# Fitting a minibinder to a greasy patch among charges

How does a small protein cover a hydrophobic patch while satisfying the charges around it? This site, on a nucleotidyltransferase family protein from Actinomycetes, sets phenylalanine, isoleucine and alanine among arginines and acidic residues. Burying nonpolar surface is favorable, but burying an unpaired charge is costly.

Target sequence: MIERTEVDVPTPPGGWGAPWPDVAEIEAAFPHDRWTLVGGLMTQVHAAAHGITAVRPTDDVDIVLHVETTRGLPGAAASVLERLGYRLVEPIDPRERTAHRFRRDRRQVDVVTASPGATADGVVDLLIADHAAPSVVGRLRGRTMVAIDGGTQALRRTVLATLRIARGAPTVLSTPSVLGALVLKAAAFRADSRDPGRHLQDAAVLLACLDDPFAAREQFAGSDRSRVLTLARHLPEDAAPWRLLGTETAGQGQAALRILAAGLA

Starting binder, 75 residues: SEEAKREAAEALEIVLAAWNAIAGKRRGGETPTDSDLLLYRLALARFQERLRELARSNPEKARELLREYEEGTAQ

The two are predicted to dock like this:
């Protein structure tokens, strides 16, 4: 079992912008030991902890539910989100049996601004780990939950992050370690037919956040080696994601990737 | 102590590969990149740490690996 690190995350320049207030609201209503933050916001946590500001903007809150430790969790999570004004999005294809996305119109803040193209809806995705046993997963309002590739390993290596998003109590959340996040981004890159490059952009940031790539190599399990090789193949030193980071930060990420990939070919 | 030998040997392979990448670029008229130099520095620090750990239980093997490093970096 990997020892869980606790991280006090500095507030980035400009503060925690949307959708981070939504994350704080969810954490206040839904115990942080029930879920793990993944996706683009996961990358932003690690970037903020390392003073990296060249991060991709993202609007979605992506959450992996800890369904193996808590019975009835999909229903409980759905109830929390519904209380906060979210509704489960119906699939475009009526035969689709899976669901994951909850959406909330801008809260009562401005009925007049509900103009065409006002797309600042709150979006929360509820996901499960890829190898969660079917007997314990449950259903999300009658629908099958969506599994995230690499999620099982990601849930085994999380950090506990403290963020000061809202005034008052800090927000405490679980998110994968940098290595866990890298593996998730490699998996997402392979699975994403619409915008695979965004995952490489996030992976480059995460590589620059990897404090000890030798220690991270020692933690490789399951498909981690294959996932690292995927990143190495698609992030050569002239790749566009490195140019977005600046020379020093890119050098850190490139060195980390080379250490992770050494001897794997 | 067998683990210490294995770890030091692995660190040696990595630092030598990092050195050879730098040396190869210099012979070819290329300037090593920031990542080349940082990788070598991190790999060397790791090798030195593993060598010190190995020397506590097996100083003769530690000297052997150090000689391999010195020979490998002499070009």
């Amino acid at each position: 079992m990997i020892e869980r690190t606790e991280v006090d995350v500095p507030t980035p320049p400009g503060g925690w912008g949307a959708p981070w207030p939504d994350v704080a609201e969810i954490e206040a209503a839904f115990p942080h030991d029930r879920w793990t933050l993944v996706g683009g916001l996961m990358t932003q946590v690690h970037a903020a902890a390392h003073g990296i500001t060249a991060v991709r903007p993202t609007d979605d809150v992506d959450i992996v539910l800890h369904v193996e430790t808590t019975r009835g969790l999909p229903g409980a999570a759905a109830s929390v989100l519904e209380r906060l004004g979210y509704r489960l999005v119906e699939p475009i294809d009526p035969r689709e049996r899976t669901a994951h996305r909850f959406r909330r119109d801008r809260r009562q803040v401005d009925v007049v601004t509900a103009s065409p193209g006002a797309t600042a809806d709150g979006v929360v995705d509820l996901l499960i780990a890829d190898h969660a046993a079917p007997s314990v997963v449950g259903r999300l309002r009658g629908r099958t939950m969506v599994a995230i590739d690499g999620g099982t390993q990601a849930l085994r290596r999380t950090v506990l992050a403290t963020l000061r998003i809202a005034r008052g109590a800090p927000t405490v959340l679980s998110t994968p370690s940098v290595l866990g996040a890298l593996v998730l981004k490699a998996a997402a890159f392979r699975a994403d037919s619409r915008d695979p490059g965004r995952h490489l952009q996030d992976a480059a940031v995460l590589l620059a956040c990897l404090d000890d790539p030798f220690a991270a190599r020692e933690q490789f399990a399951g498909s981690d080696r294959s996932r690292v090789l995927t990143l190495a193949r698609h992030l050569p030193e002239d790749a566009a994601p490195w140019r977005l980071l600046g020379t020093e930060t890119a050098g850190q990420g490139q060195a980390a990737l080379r250490i992770l990939a050494a001897g794997l070919a | 102590s067998e683990e210490a030998k294995r770890e030091a040997a692995e660190a040696l392979e990595i630092v030598l590969a990092a050195w050879n990448a730098i040396a190869g670029k210099r012979r070819g008229g290329e300037t090593p990149t920031d990542s080349d130099l940082l990788l070598y520095r991190l790999a060397l620090a790791r090798f030195q740490e593993r060598l010190r750990e190995l020397a506590r239980s097996n100083p003769e093997k530690a000297r052997e690996l150090l000689r391999e490093y010195e020979e490998g970096t002499a070009q």

The structures and the direction of every change in binding are computed predictions, unconfirmed by measurement. Each mutant is compared with its parent, the best design up to that point. All replacements are in the binder.

## Ser35→Thr

Ser35, on binder helix 2, hydrogen-bonds to target Glu237 and Arg258 and rests against Gly251, Gln254 and Ala255. Suppose it becomes threonine. What happens to binding?

It is predicted to weaken sharply, and no reliable bound arrangement emerges. The added methyl group may crowd a close-fitting polar contact.

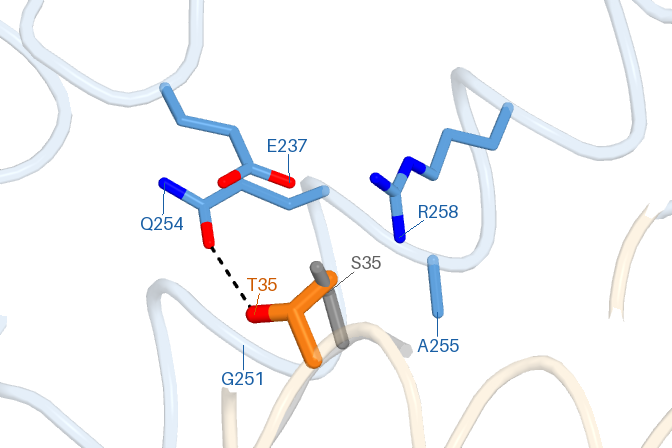
Ser35→Thr, with the old side chain gray, the new one orange, and target residues, including Glu237 and Arg258, blue. The close-ups each come from a single predicted structure, whose polar contacts are dashed; the text counts only contacts that most of the models share.

## Ala43→Leu

Ala43, on helix 2, just grazes target Phe214. True or false: a leucine mutant binds about as well as the parent?

False; predicted binding is far worse. The binder cannot be placed with confidence, perhaps because leucine needs more room than this spot offers.

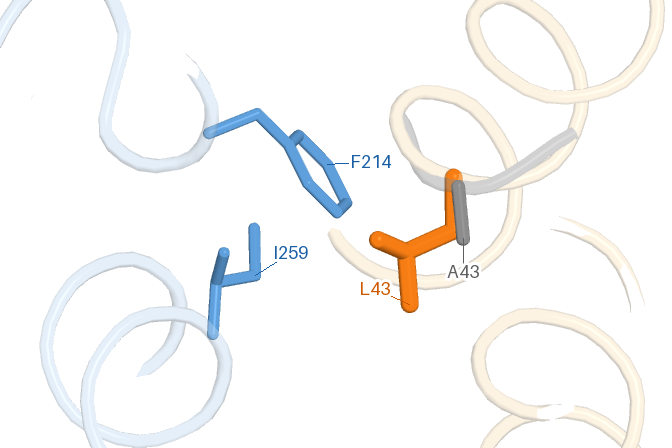
Ala43→Leu overlaid on the parent's pose, near target Phe214 and Ile259.

## Ser35→Glu

Is glutamate good or bad news in place of Ser35, which hydrogen-bonds to target Glu237 and Arg258?

Bad news: modelled binding suffers greatly, leaving no dependable complex. A longer, negative side chain could be repelled by Glu237.

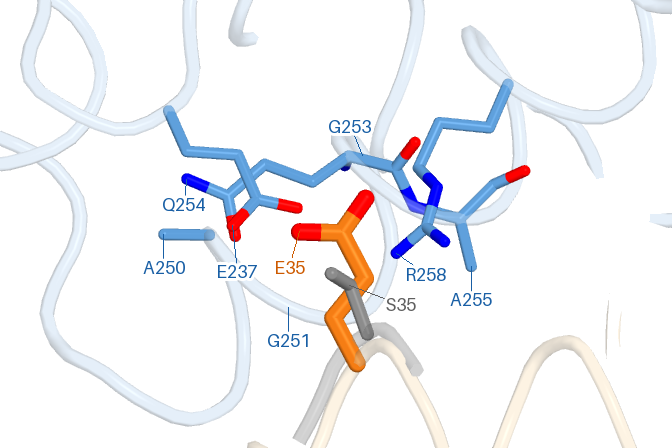
Ser35→Glu overlaid on the parent's pose, near target Glu237, Gln254 and Arg258.

## Glu7→Lys

Glu7, on helix 1, makes no lasting contact with the target. In what direction, if any, would lysine move binding?

Upward, by prediction, and this mutant becomes the parent. Lys7 also lacks a steady partner, so contacts do not explain the gain.

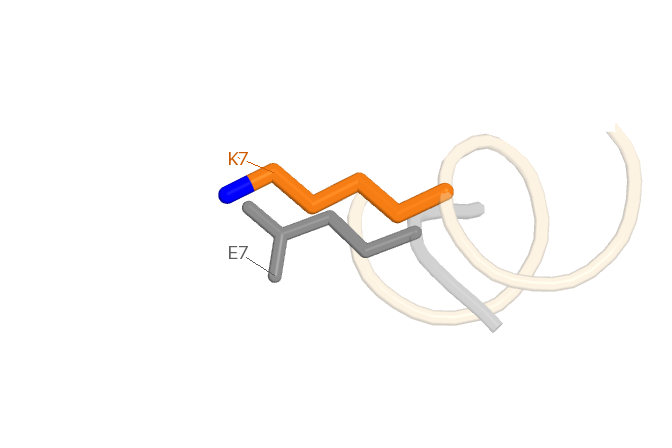
Glu7→Lys, with no target residue close enough to draw.

## Asp36→Gln

Asp36, on helix 2, forms a salt bridge with target Arg258 but lies near the negative Glu237. Suppose glutamine takes its place. How does binding respond?

It is expected to fall steeply, and the binder's placement becomes uncertain. Losing the bridge probably costs more than easing the repulsion saves.

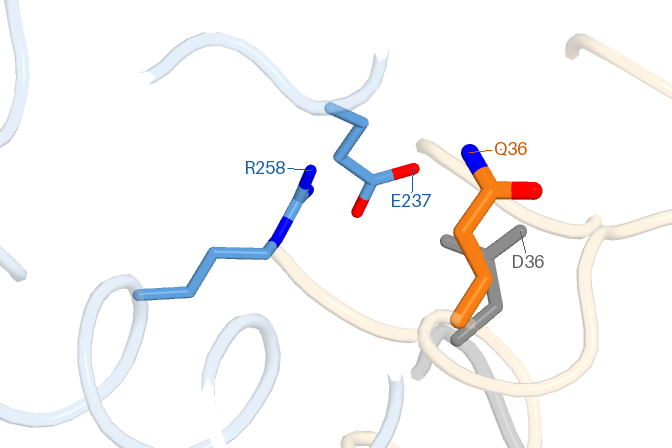
Asp36→Gln beside target Glu237 and Arg258.

## Ser35→Glu with Lys7 present

Ser35 still hydrogen-bonds to target Glu237 and Arg258. True or false: in this parent, glutamate leaves binding about the same?

False; computed binding is again far worse, with no trustworthy pose. Lys7 apparently cannot offset the mismatch.

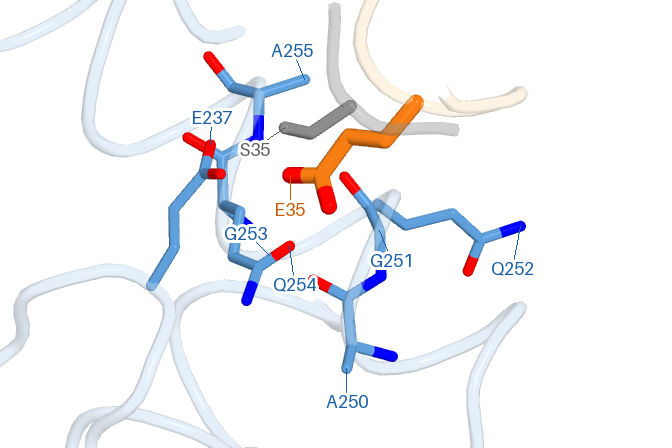
Ser35→Glu overlaid on the parent's pose, near target Glu237, Gly251 and Gln254.

## Ser35→Trp + Asp36→Gln

Both original residues engage target Arg258, and Ser35 also bonds to Glu237. Is this pair of replacements good or bad news?

Bad news: predicted binding drops heavily, and no clear pose remains. Tryptophan may be too bulky, but Asp36→Gln alone was already very damaging.

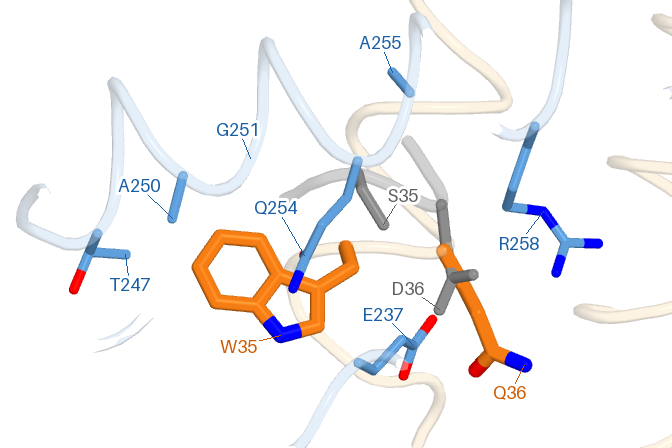
Ser35→Trp + Asp36→Gln near target Glu237, Gln254 and Arg258.

## Ala43→Met + Arg46→Trp

On helix 2, Ala43 brushes target Phe214, while Arg46 lies against that ring and bridges to target Asp212 and Glu218. Which way, if any, would methionine and tryptophan move binding?

Far downward in the prediction, with no convincing complex. Lost salt bridges and added bulk are both plausible causes, and cannot be separated here.

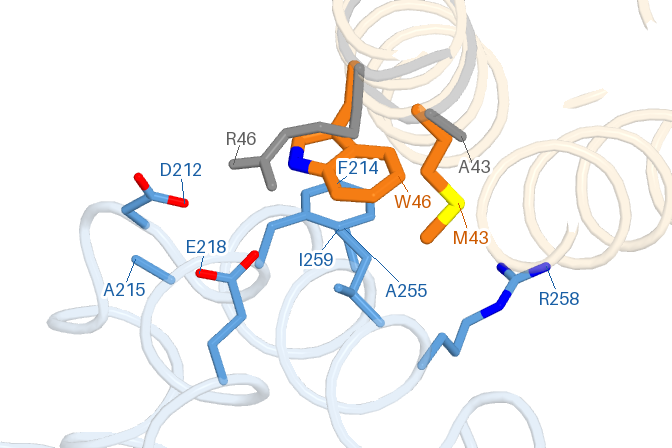
Ala43→Met + Arg46→Trp overlaid on the parent's pose, near target Asp212, Phe214 and Glu218.

## Ile14→Pro + Leu39→His

Ile14, on helix 1, touches target Phe214 and Ala262; Leu39, on helix 2, touches target Arg258 and Ile259. Suppose they become proline and histidine. What follows?

Binding is predicted to weaken greatly, and the pose is unresolved. Proline can disrupt a helix and histidine brings polarity to a greasy contact, so either could be responsible.

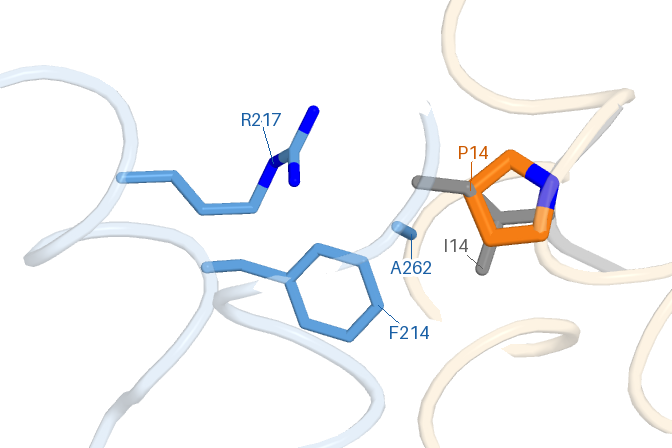
Ile14→Pro overlaid on the parent's pose, near target Phe214, Arg217 and Ala262.

## Ser35→Thr + Arg56→Glu

Ser35 bonds to target Glu237 and Arg258, whereas Arg56, farther along helix 2, has no regular target partner. True or false: this mutant and the parent bind about equally?

False; the mutant is predicted to bind worse. Thr35 hydrogen-bonds to target Gln254 instead and touches Ala255. Losing serine's two partners may explain the decline, though neither replacement is isolated in this parent.

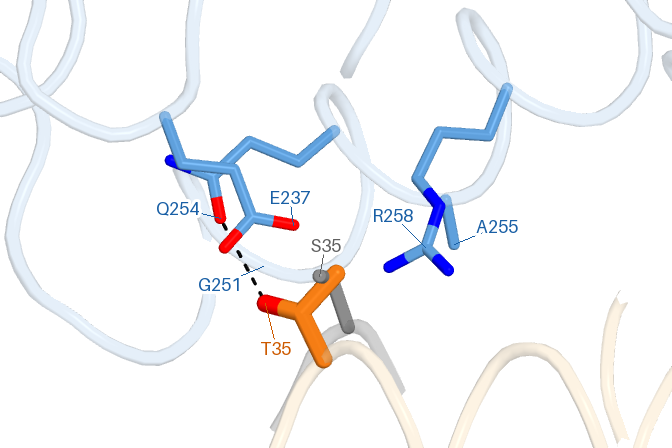
Ser35→Thr near target Glu237, Gln254, Ala255 and Arg258.

## Arg50→Ser

Arg50, on helix 2, forms a salt bridge with target Glu218. Is serine here good or bad news?

Good news: predicted binding rises greatly, and this mutant becomes the parent. Ser50 makes no steady target contact, but binder Arg6 now pairs with Glu218, and binder Glu10 comes near that same negative charge. Removing Arg50 may let helix 1 engage better, a reminder that an existing salt bridge need not be the best available arrangement.

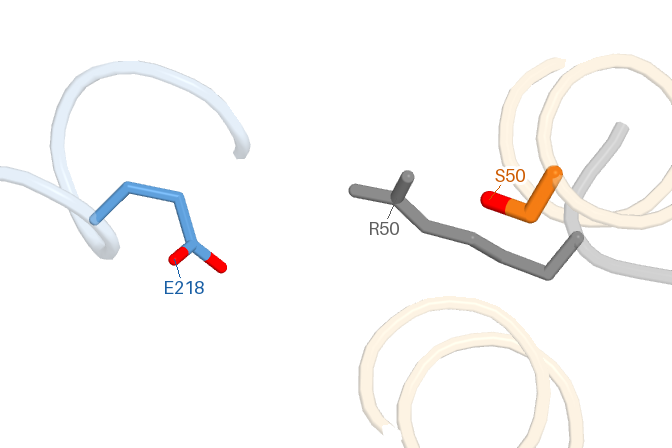
Arg50→Ser beside target Glu218.

## Ser35→Thr with Ser50 present

Ser35 retains its hydrogen bonds to target Glu237 and Arg258. In what direction, if any, would threonine now move binding?

Sharply downward, as modelled. Thr35 again trades both bonds for one to target Gln254. Binder Arg46 loses its bridge to target Glu218, while binder Glu3 and Asp36 approach like charges. A small local change seems to disturb the wider interface.

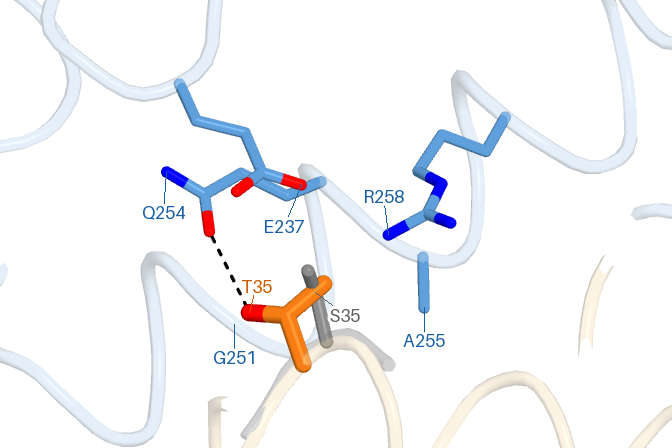
Ser35→Thr among target Glu237, Gly251, Gln254 and Arg258.

## Glu10→Leu + Ala21→Glu

On helix 1, Glu10 bridges to target Arg217 but sits near Glu218, and Ala21 skims target Arg258. Suppose both replacements are made. What happens to binding?

It is predicted to improve, and both are carried forward. Leu10 rests on Arg217, Glu21 only brushes Arg258, and binder Lys7 takes over from Arg6 in pairing with Glu218. Exchanging repulsion for nonpolar contact may help, but neither replacement can be credited alone.

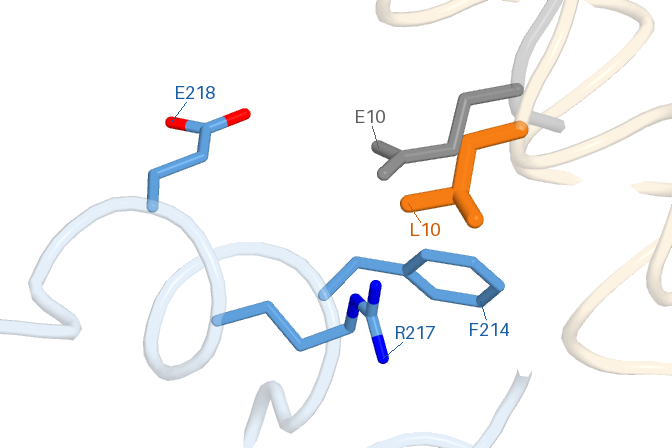
Glu10→Leu near target Phe214, Arg217 and Glu218.

## Ser35→Ile

Ser35 bonds to target Glu237 and Arg258 and touches Gln254. True or false: isoleucine serves about equally well?

False; computed binding is much weaker. Ile35 merely grazes Gln254 and Arg258. Despite new helix 1 contacts, binder Lys7 loses its salt bridge and Leu38 leaves target Gln252 and Ala255. The missing hydroxyl and branched bulk probably both matter.

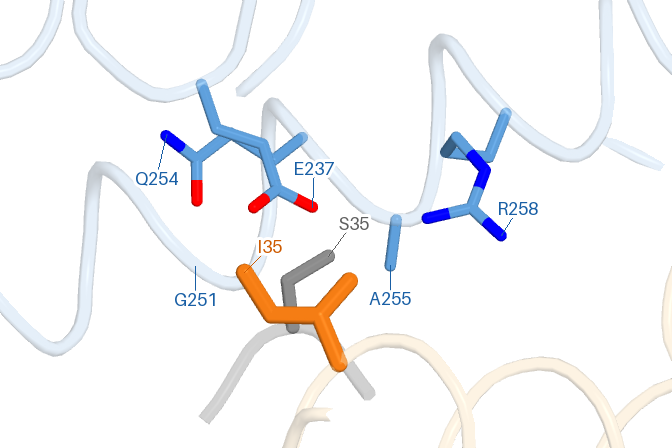
Ser35→Ile near target Glu237, Gln254 and Arg258.

## Ser35→Asn

Is asparagine, another polar residue, good or bad news where Ser35 bonds to target Glu237 and Arg258?

Bad news: predicted binding suffers severely. Asn35 scarcely reaches Arg258, and the other contacts rearrange as they do with isoleucine. Polarity alone appears insufficient without serine's compact geometry.

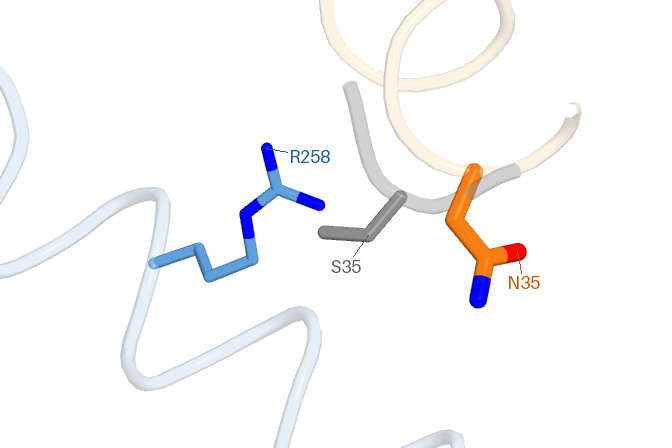
Ser35→Asn near target Arg258, with the parent overlaid on the mutant's pose.

## Leu10→Glu + Ser35→Arg

Leu10 lies against target Arg217, and Ser35 links target Glu237 and Arg258. Which way, if any, would these replacements move binding?

Far downward, by prediction. Glu10 bridges to Arg217 and Arg35 to Glu237, but each also meets a like charge, target Glu218 and Arg258 respectively. Binder Arg6 and Glu21 gain salt bridges while Lys7 and Asp36 lose theirs. Repulsion may outweigh the new pairings, though each replacement's share is unknown.

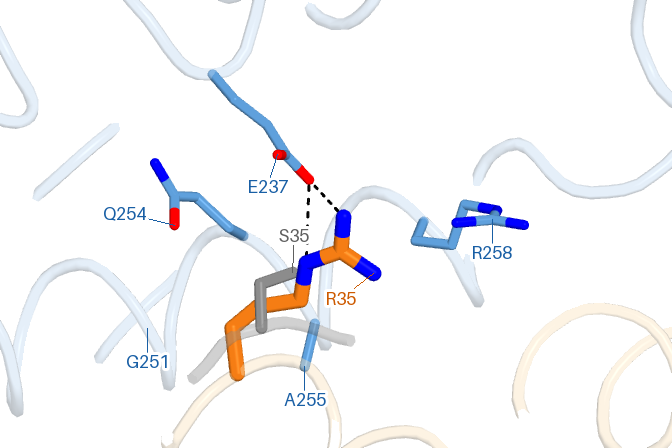
Ser35→Arg near target Glu237, Gln254 and Arg258.

## Ile14→Phe

Ile14 sits against target Phe214 and Ala262. Suppose phenylalanine replaces it. What happens to binding?

It is expected to weaken. Phe14 keeps both partners and adds target Arg217 and Ile259, but binder Leu10 loses Arg217, and Leu38 shifts from target Ala255 to Gly251. The ring may gain its contacts at its neighbors' expense.

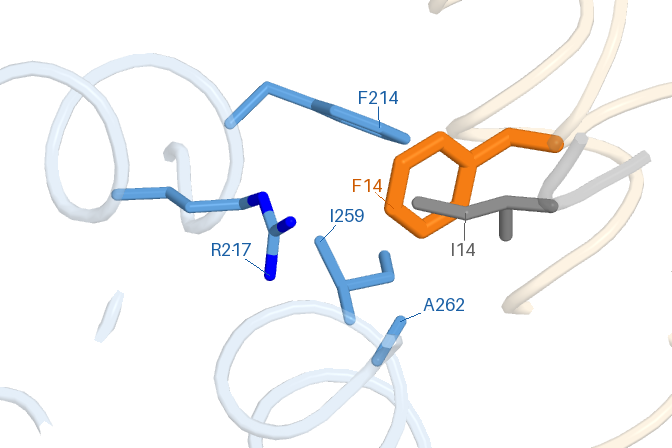
Ile14→Phe among target Phe214, Arg217, Ile259 and Ala262.

## Ala18→Phe

Ala18, on helix 1, has no persistent target contact. True or false: a phenylalanine mutant binds about as well as the parent?

False; it is predicted to bind better, and the replacement is kept. Phe18 reaches target Arg258, Ile259 and Ala262, probably filling unused space. The pose shifts: binder Arg6 hydrogen-bonds to the backbone of target Glu218, Leu10 touches that residue, and Glu13 bridges to target Arg217. Meanwhile, Ser35 releases target Glu237 and Gln254, and Leu38 leaves target Gln252.

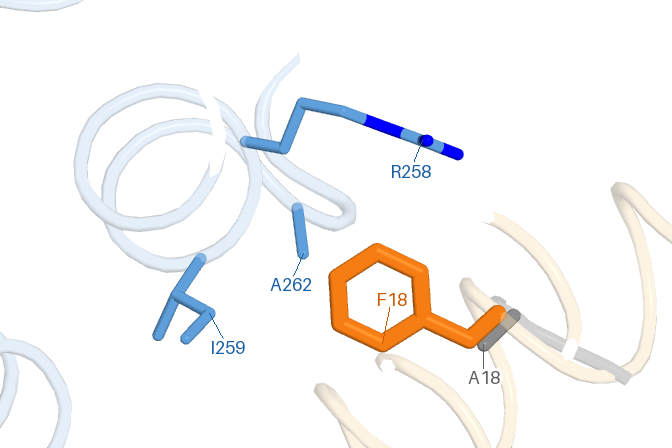
Ala18→Phe near target Arg258, Ile259 and Ala262, with the parent overlaid on the mutant's pose.

## What this target wants

The best design carries Glu7→Lys + Glu10→Leu + Ala18→Phe + Ala21→Glu + Arg50→Ser. Its interface is confidently modelled, and its predicted binding is far better than the starting binder's.

Its sequence: SEEAKRKAALALEIVLAFWNEIAGKRRGGETPTDSDLLLYRLALARFQESLRELARSNPEKARELLREYEEGTAQ

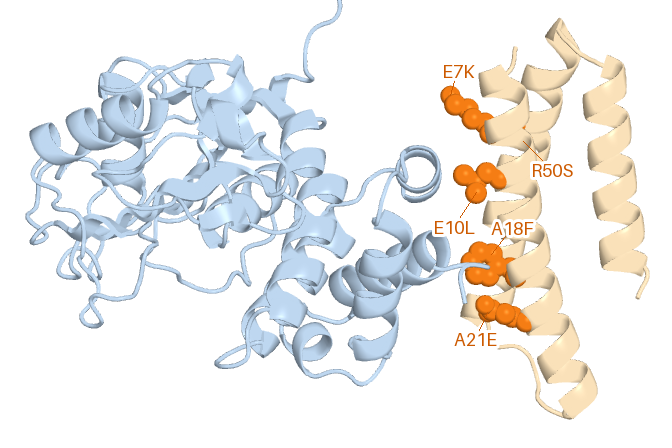
The whole final complex, with the target pale blue, the binder pale orange, and side chains that differ from the start as orange spheres.

The predictions favor a nonpolar center over target Phe214, Ile259 and Ala262, supplied by binder Ile14, Ala17, Phe18, Leu39, Leu42 and Ala43, with Leu10 alongside. Size depends on position: an aromatic ring suits 18, isoleucine beats phenylalanine at 14, and 43 does best kept small.

Around that center, they favor complementary polar groups. Target Arg258 takes a hydrogen bond from Ser35 and salt bridges from Glu21 and Asp36. Target Arg217 pairs with Glu13, target Glu218 with Lys7 and Arg46, and target Asp212 also with Arg46.

They disfavor arginine at 50 compared with serine, neutralizing Asp36, and every tested departure from Ser35, even to threonine. Proline at 14, histidine at 39 and tryptophan at 46 also look unfavorable, although each appears only alongside another replacement.